Computed substitutions in a two-helix minibinder against an ORF6C domain-containing protein

The surface covered by the binder is broad and largely hydrophobic, built from several target helices and the loops between them. Aromatic and aliphatic side chains dominate it, with acidic and other polar residues scattered among them. The target is the ORF6C domain-containing protein of Haemophilus paraphrohaemolyticus, and the sequence shown may be a single domain of it. The binder has 70 residues, folded as two helices joined by a loop. All structures and binding outcomes given here were computed; none was measured.

Target sequence: QALHDYWFKGKAERTINPEQQQAIQEAVVKAHHRTGMSYAEIYRQLKSLFKVGKYDQLKPSQFEDAIGFLTTLGNSYAPIDRMDNLELTEQEWLDWQNFYYAVTRFSESVETLMHALRPFRSHQQSSVEFNLDVVQRYIRTTNPAVRKINDRINHTNRRPLAIGHYNESATSVAVFK

Starting binder sequence: DDELEELLEFISKDFKELFKFAFRPESSYSRSSSKKGFSGFGGVPFSFRVLFLAVFRLFSSLFEPLLDLL

In the starting model, binder helix 1 laid L7, I11 and L18 along the target's F99, V103, F106 and L113. Binder helix 2 set L51, V55 and L58 against a target cluster that included V103, F106, L132, V135, Y138 and I139. Near the loop, the binder's V44, P45 and F48 met the target's L88, W93 and W96. Each design below was compared with the reference, meaning the best design up to that point.

1. Design 1 carried F41→Y/L53→N/P65→A. If these were engineered into the binder, the target was predicted to find it a tighter partner, and the design became the reference. In the loop, F41 had packed against the target's W96, and Y41 made no steady contact. In helix 2, L53 had only grazed the target's L49, and N53 touched nothing steadily. A65 kept the contact of P65 with the target's Q124. The pose shifted, bringing the binder's S61 to the target's S127 and E64 to Q124. Proline suits the interior of a helix poorly, so P65→A may have helped, but the three changes were not separated.

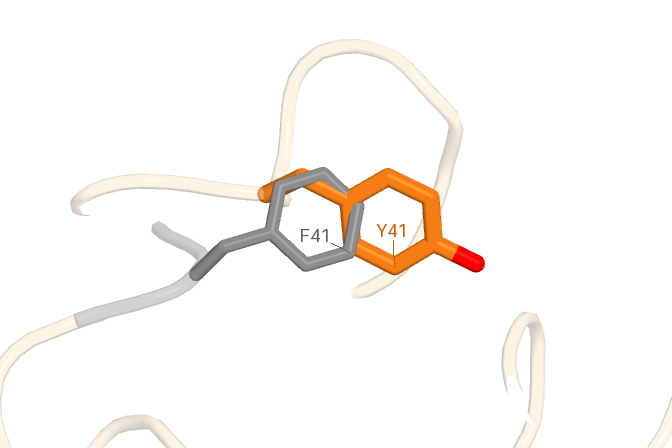
Close-up of F41→Y in the binder, with the old binder laid onto the new pose, the old side chain gray and the new one orange; no target residue (blue elsewhere) is close enough to be drawn. Each close-up shows one of several predicted models, with close polar atoms joined by dashes; the text counts only contacts that most of the models share.

2. Design 2 carried V44→A/L51→F/S61→Q. With these substitutions, the predicted affinity of the binder for the target fell, and the reference was kept. V44, in the loop, had packed against the target's W96. L51, in mid-helix 2, had contacted the target's F99, V103, Y138, I139 and T142, while S61 had hydrogen-bonded to N131 and touched S127 and V128. The model gave no dependable placement for the variant, so its new contacts cannot be described. Alanine offers less surface to W96 than valine does, which may have contributed.

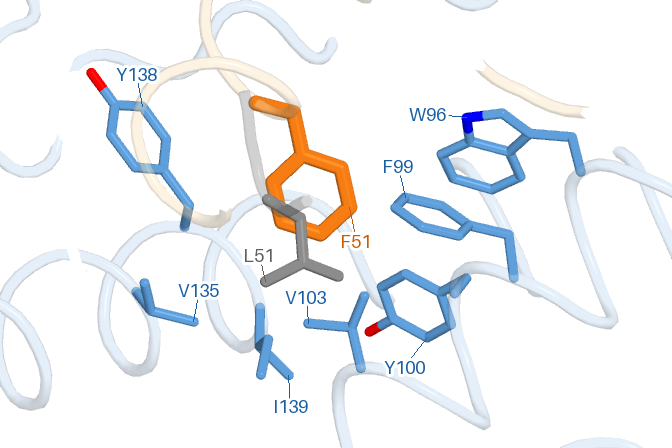
Close-up of L51→F in the binder, with target residues including F99, V103, Y138 and I139.

3. Design 3 carried S47→L/L58→Y. For this variant, binding was expected to be far weaker than the reference's, which stayed in place. S47, at the start of helix 2, had hydrogen-bonded to the target's D81 through both side chain and backbone, and to T142 through its backbone. L58, further along the helix, had sat among the target's F106, V110, V128, N131, L132 and V135. No reliable pose emerged. Tyrosine is bulkier than leucine and carries a polar hydroxyl, probably a poor match for so hydrophobic a site.

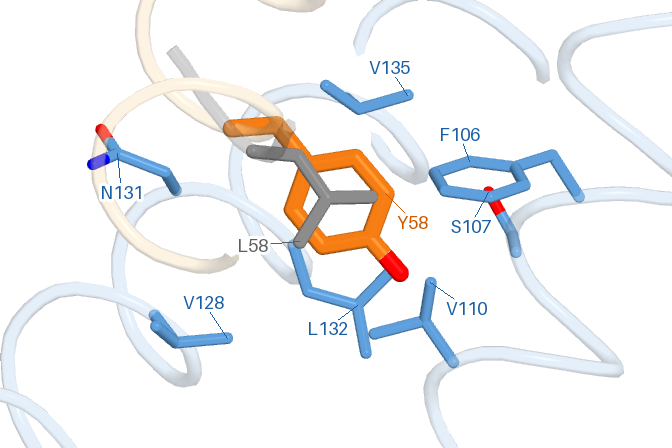
Close-up of L58→Y in the binder, with target residues including F106, V110, L132 and V135.

4. Design 4 carried S30→Y/R49→Y. The binder bearing them was predicted to perform like the reference, which was retained. S30, late in helix 1, had made only a glancing contact with the target's E92, and R49, early in helix 2, had made none that was steady. Neither tyrosine found a steady partner. The pose shifted, and on helix 1 L7 lost the target's T112 while L8 and I11 lost L113. The even result perhaps reflects how little either original side chain had contributed.

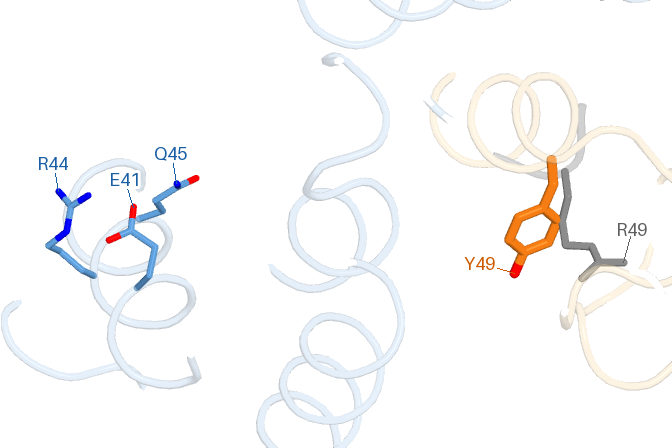
Close-up of R49→Y in the binder, with target residues E41, R44 and Q45.

5. Design 5 carried I11→F/Y29→N/L58→Y. If these were engineered into the binder, the target was predicted to find it a far looser partner, and the reference stood. On helix 1, I11 had packed against the target's F106, S109 and L113, and Y29 against E92. On helix 2, L58 had filled the hydrophobic site described for design 3. The variant had no trustworthy pose. Y58 had now accompanied two large predicted losses, which fits a poor match there, although I11→F and Y29→N could also have contributed.

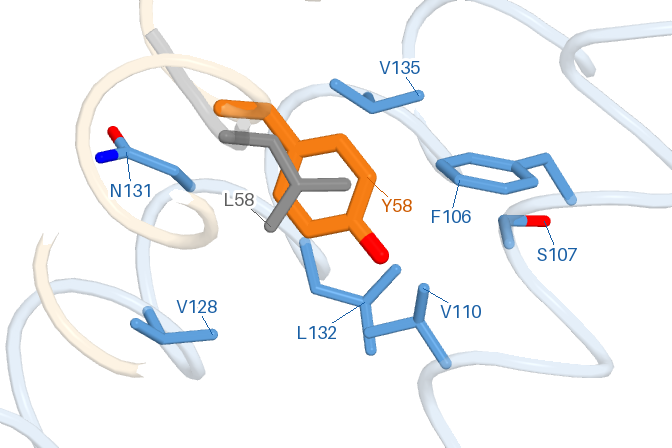
Close-up of L58→Y in the binder, with target residues including F106, V128, N131 and L132.

6. Design 6 carried L7→V/Y29→F/F59→R. With these substitutions, the predicted affinity stayed about where it was, and the reference was unchanged. On helix 1, V7 kept the target's L113 but lost T112, and F29 lost the contact of Y29 with E92. On helix 2, F59 had packed against the target's F106, which R59 only brushed. After a shift in pose, the binder's S28 hydrogen-bonded to the target's W96, while L8 lost L113, L18 lost F106 and L58 lost V128. Valine is still hydrophobic, which may be why position 7 tolerated it.

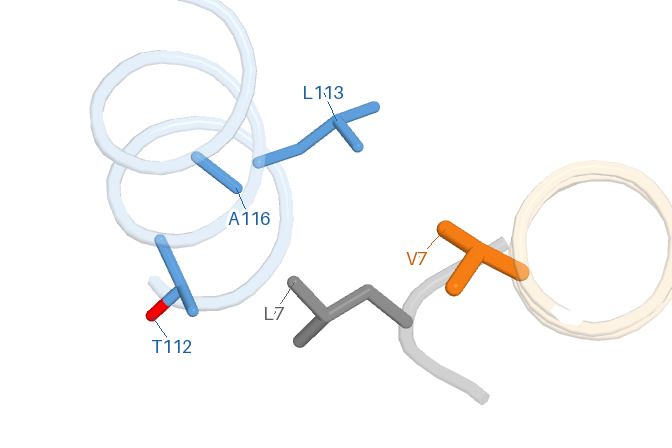
Close-up of L7→V in the binder, with target residues T112, L113 and A116.

7. Design 7 carried L51→A/R57→V/A65→G. For this variant, binding was expected to be far weaker than the reference's, which was kept. All three positions lie on helix 2. L51 had packed against the target's F99, V103, Y138, I139 and T142; R57 had lightly touched N131; A65 had rested on Q124. The new placement was too uncertain to interpret. Alanine is much smaller than leucine and probably left part of the hydrophobic site at position 51 unfilled.

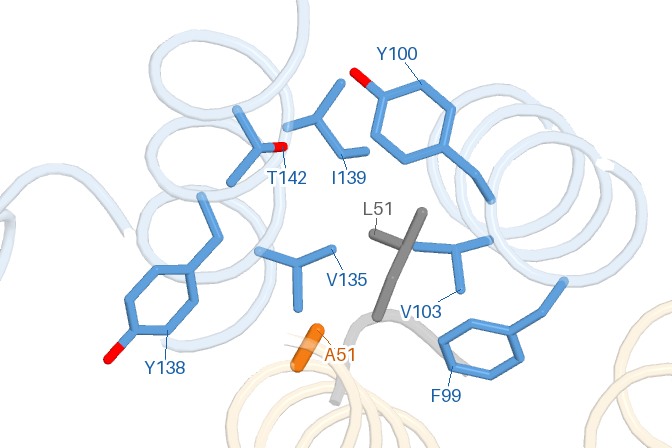
Close-up of L51→A in the binder, with target residues including F99, V103, Y138 and I139.

8. Design 8 carried L4→I/F52→H. The binder bearing them was predicted to perform about as well as the reference, which remained. Near the start of helix 1, I4 kept the target's L117 and added F120. On helix 2, H52 kept the contact of F52 with the target's F99. The pose shifted, and the binder's S47 lost its hydrogen bonds to the target's D81, from side chain and backbone alike, without an overall predicted penalty. Isoleucine and leucine are alike in size and hydrophobicity, consistent with the small effect.

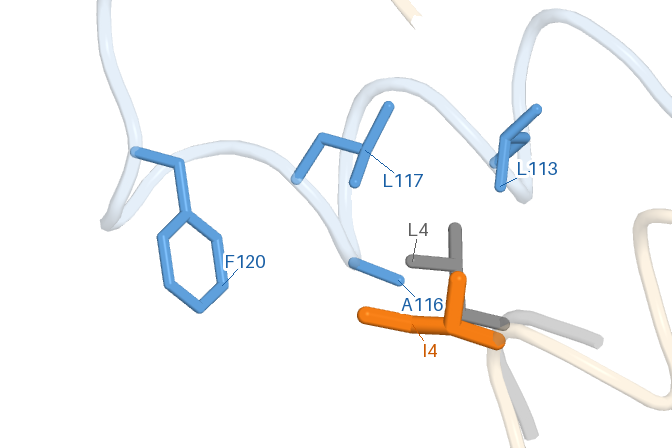
Close-up of L4→I in the binder, with target residues L113, A116, L117 and F120.

9. Design 9 carried V50→F/L69→S. If these were engineered into the binder, the target was predicted to find it a looser partner, and the reference held. On helix 2, F50 kept the target's Y138 and added G68 and T72. Near the C-terminus, L69 had packed against the target's L117, F120 and S122, whereas S69 had no steady contact. The pose moved as well: on helix 1, L7 exchanged T112 for F106, L8 lost L113 and I11 lost S109, while V44 gained W93 and D68 gained Q124. Serine is small and polar, so it probably served poorly beside L117 and F120.

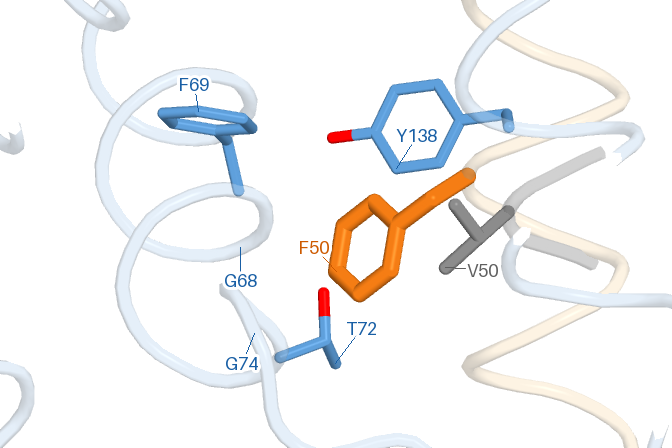
Close-up of V50→F in the binder, with target residues including G68, T72 and Y138.

10. Design 10 carried L58→P/F59→N. With these substitutions, the predicted affinity fell far below the reference's, and the reference was kept. These neighbors lie within helix 2. L58 had packed against the target's F106, V110, V128, N131, L132 and V135, and F59 against F106. The variant's position on the target was unresolved. Proline tends to break a helix, a likely source of trouble here, though F59→N was changed at the same time.

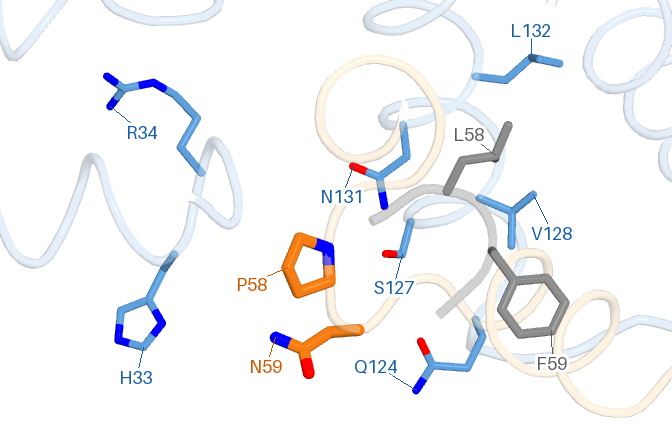
Close-up of L58→P/F59→N in the binder, with the variant laid onto the earlier design's pose and target residues including V128, N131 and L132.

11. Design 11 carried V50→E/N53→A/D68→E. For this variant, binding was expected to be weaker than the reference's, which was retained. On helix 2, V50 had packed against the target's Y138, N53 had no steady contact, and D68 had skimmed S122, H123 and Q124. No dependable pose was available for the new side chains. Glutamate put a negative charge where an uncharged valine had met Y138, which may have been unfavorable, but the other changes were not tested apart.

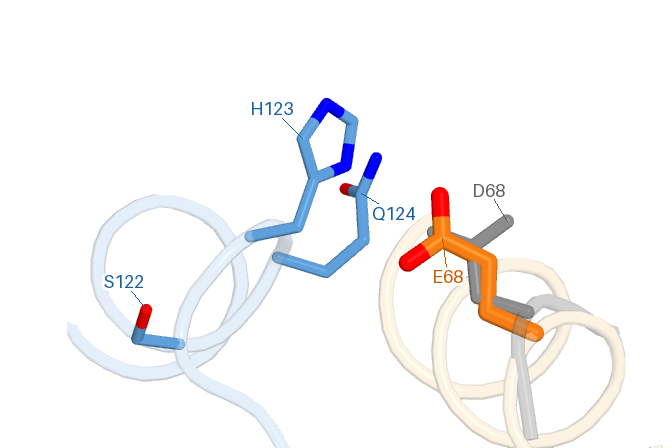
Close-up of D68→E in the binder, with target residues S122, H123 and Q124.

12. Design 12 carried F46→L/L51→E/E64→L. The binder bearing them was predicted to fall far short of the reference, which stayed. At the start of helix 2, F46 had hydrogen-bonded to the target's D81 through its backbone. L51 had packed against F99, V103, Y138, I139 and T142, and E64 against Q124. The model did not settle the variant's pose. A charged glutamate is probably ill suited to the largely hydrophobic site around L51.

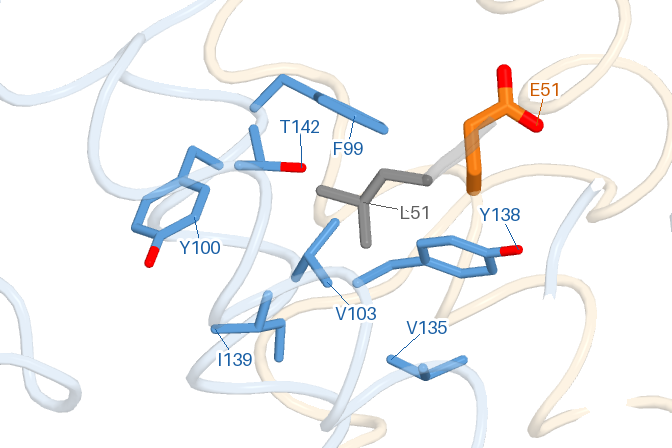
Close-up of L51→E in the binder, with the variant laid onto the earlier design's pose and target residues including F99, V103, Y138 and I139.

13. Design 13 carried P25→V/V50→Q/L69→V. If these were engineered into the binder, the target was predicted to find it a far tighter partner, and the design became the reference. On helix 1, P25 had no steady contact, whereas V25 packed against the target's D95, W96 and F99. On helix 2, Q50 kept Y138 and added hydrogen bonds to it and to the backbone of G68. V69 kept L117 and F120 but lost S122. With the shifted pose, A22 gained F99, S28 a hydrogen bond to W96, and V44 L88; I11 and D14 lost F106, and F21 lost D95. Glutamine can form hydrogen bonds that valine's side chain cannot, a plausible part of the gain, though credit cannot be divided among the three.

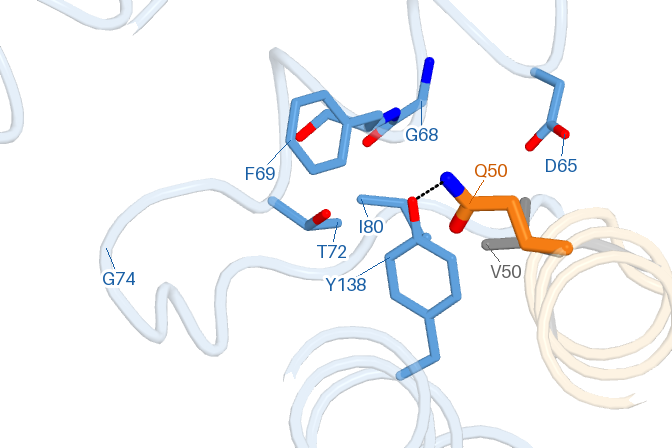
Close-up of V50→Q in the binder, with target residues including D65, G68 and Y138.

14. Design 14 carried S47→N/L51→F/V55→L. With these substitutions, the predicted affinity fell far below the reference's, and the reference was kept. All three lie on helix 2. N47 lost the hydrogen bonds of S47 to the target's D81 and T142 and its packing on I80, and only skimmed S76 and Y138. F51 kept F99, V103, Y138 and I139, while L55 kept V103 and V135 and added F99. Elsewhere F48 gained F99, S28 lost its hydrogen bond to W96, Y29 lost W96 and V44 lost L88. The lost polar contacts may have mattered, but design 8 gave up those to D81 without penalty, so the size of the drop is not fully explained.

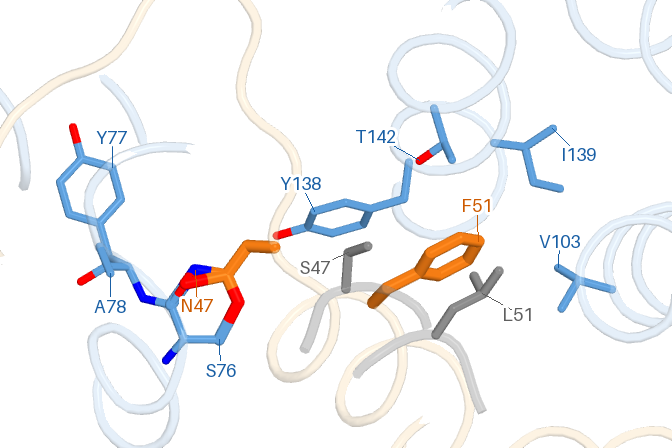
Close-up of S47→N/L51→F in the binder, with target residues including S76, V103, Y138 and I139.

15. Design 15 carried S61→Q/D68→E. For this variant, binding was expected to be stronger than the reference's, and it became the reference. Both positions lie in the second half of helix 2. S61 had hydrogen-bonded to the target's N131 and packed against S127 and V128; Q61 hydrogen-bonded to S127 instead and kept V128. E68 preserved the hydrogen bonds of D68 to S122 and to the backbone of H123, and also packed against H123. Elsewhere F48 gained W93 and A65 gained Q124, while R57 lost a backbone hydrogen bond to N131. Both new side chains are longer, which may have improved their reach. Each had appeared earlier in a weaker design, but among other changes.

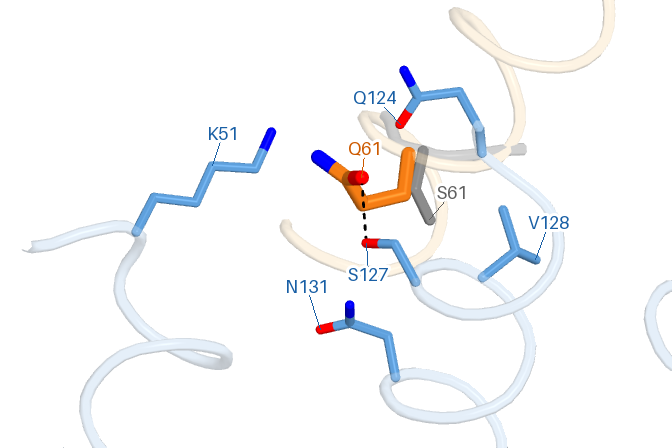
Close-up of S61→Q in the binder, with target residues including S127, V128 and N131.

16. Design 16 carried F21→S/V44→W/Q50→W. The binder bearing them was predicted to fall far short of the reference, which was retained. On helix 1, S21 kept the target's F99 but lost N98. In the loop, W44 lost both partners of V44, L88 and W96. On helix 2, W50 still packed against G68 and Y138 but lost the hydrogen bond to the backbone of G68. L18 gained A102 and F48 gained F99, while L4 lost L117 and F120 and P45 lost W93. Tryptophan is much larger than valine and may not have fitted at position 44.

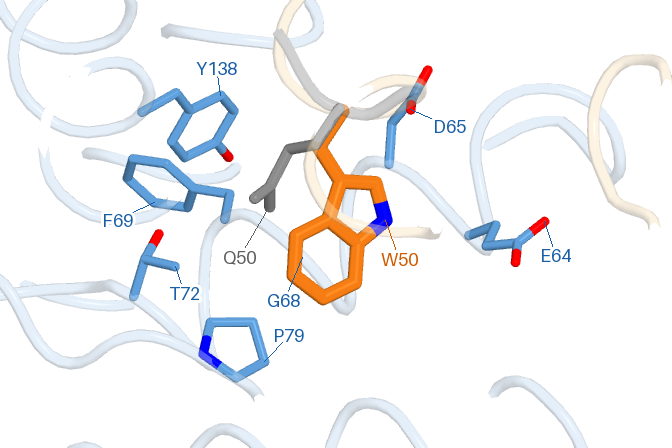
Close-up of Q50→W in the binder, with target residues including D65, G68 and Y138.

17. Design 17 carried S32→K/G43→Y. If these were engineered into the binder, the target was predicted to find it a looser partner, and the reference stood. At the end of helix 1, S32 had no steady contact; K32 formed a salt bridge with the target's E92, hydrogen-bonded to the backbone of E87 and packed against L88. In the loop, G43 had grazed residues 85 to 88 of the target, and Y43 packed against L88. F48 gained A145, L51 gained T142 and Q61 packed against S127, but S28 lost its hydrogen bond to W96, V44 lost L88 and P45 lost D81. The new contacts looked favorable, so they do not explain the decline.

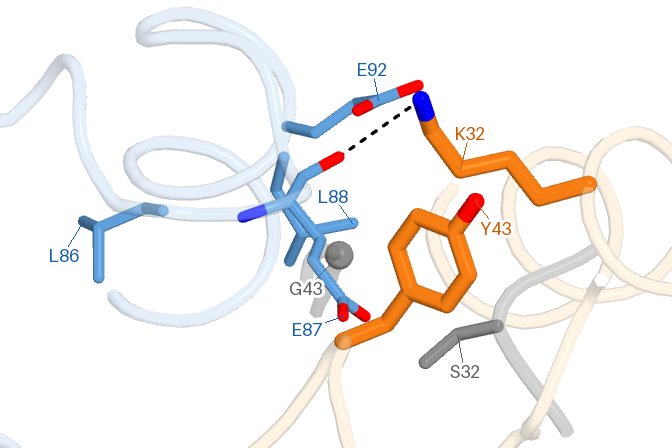
Close-up of S32→K/G43→Y in the binder, with target residues L86, E87, L88 and E92.

18. Design 18 carried S28→N/L66→V. With these substitutions, the predicted affinity fell, and the reference was kept. On helix 1, S28 had hydrogen-bonded to the target's W96; N28 hydrogen-bonded to D95 and packed against E92. On helix 2, L66 had packed against L113 and L117, which V66 only grazed. L18 gained A102, F48 gained A145 and L51 gained T142, while F46 and S47 lost I80 and F48 lost W93. Valine is shorter than leucine, which may account for the weaker contact at position 66.

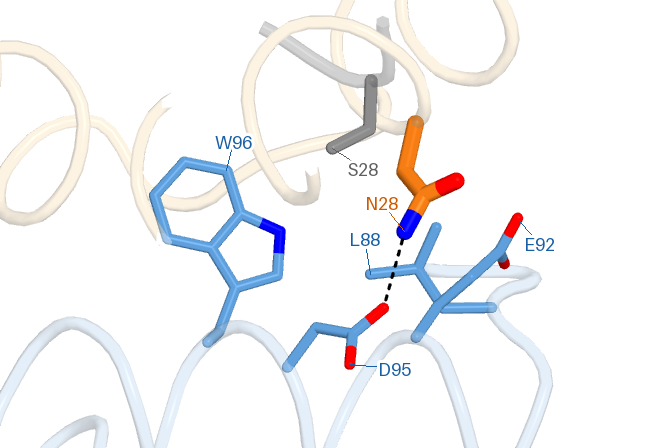
Close-up of S28→N in the binder, with target residues L88, E92, D95 and W96.

The best design overall was design 15, predicted to bind far more tightly than the starting binder. It combined P25→V, F41→Y, V50→Q, L53→N, S61→Q, P65→A, D68→E and L69→V.

Final binder sequence: DDELEELLEFISKDFKELFKFAFRVESSYSRSSSKKGFSGYGGVPFSFRQLFNAVFRLFSQLFEALLEVL

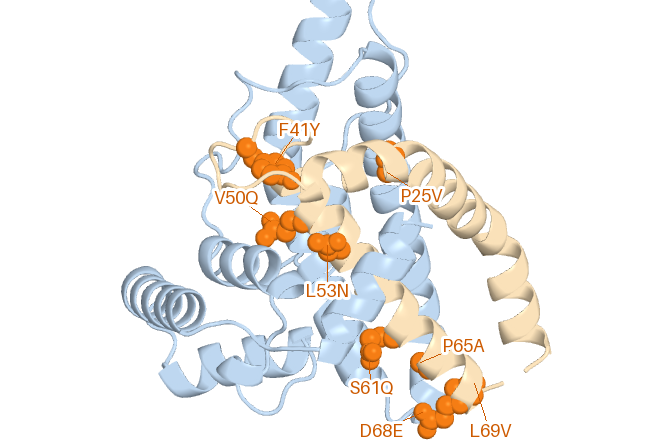
The whole final complex, with the target pale blue, the binder pale orange, and the side chains that differ from the start shown as orange spheres.

What the predictions favor is a hydrophobic core on binder helix 2. Leucine is the preferred side chain at positions 51 and 58, facing target residues such as V103, V135 and I139. Phenylalanine, alanine and glutamate at 51, and tyrosine and proline at 58, all came with predicted losses, though always beside other changes. On helix 1, positions 4, 7, 11 and 18 supply aliphatic contacts to the target's F99, F106, L113 and L117, and the conservative changes L4→I and L7→V appeared tolerable.

Around that core, selected polar groups seem useful. Glutamine at 50 accompanied a large predicted gain, while phenylalanine, glutamate and tryptophan there accompanied losses. Glutamine at 61 and glutamate at 68 improved the prediction as a pair, near the target's S127, S122 and H123. Serine is the safer choice at 47, although its hydrogen bonds to D81 did not prove indispensable. Valine at 25 and a hydrophobic residue at 69 also belong to the favored pattern, with their separate effects unresolved.

The predictions advise against charge at position 51, proline at position 58, serine at position 69 and tryptophan at positions 44 and 50. They also caution against judging a substitution by its new contacts alone, since a lysine that gained a salt bridge to the target's E92 still belonged to a weaker predicted binder.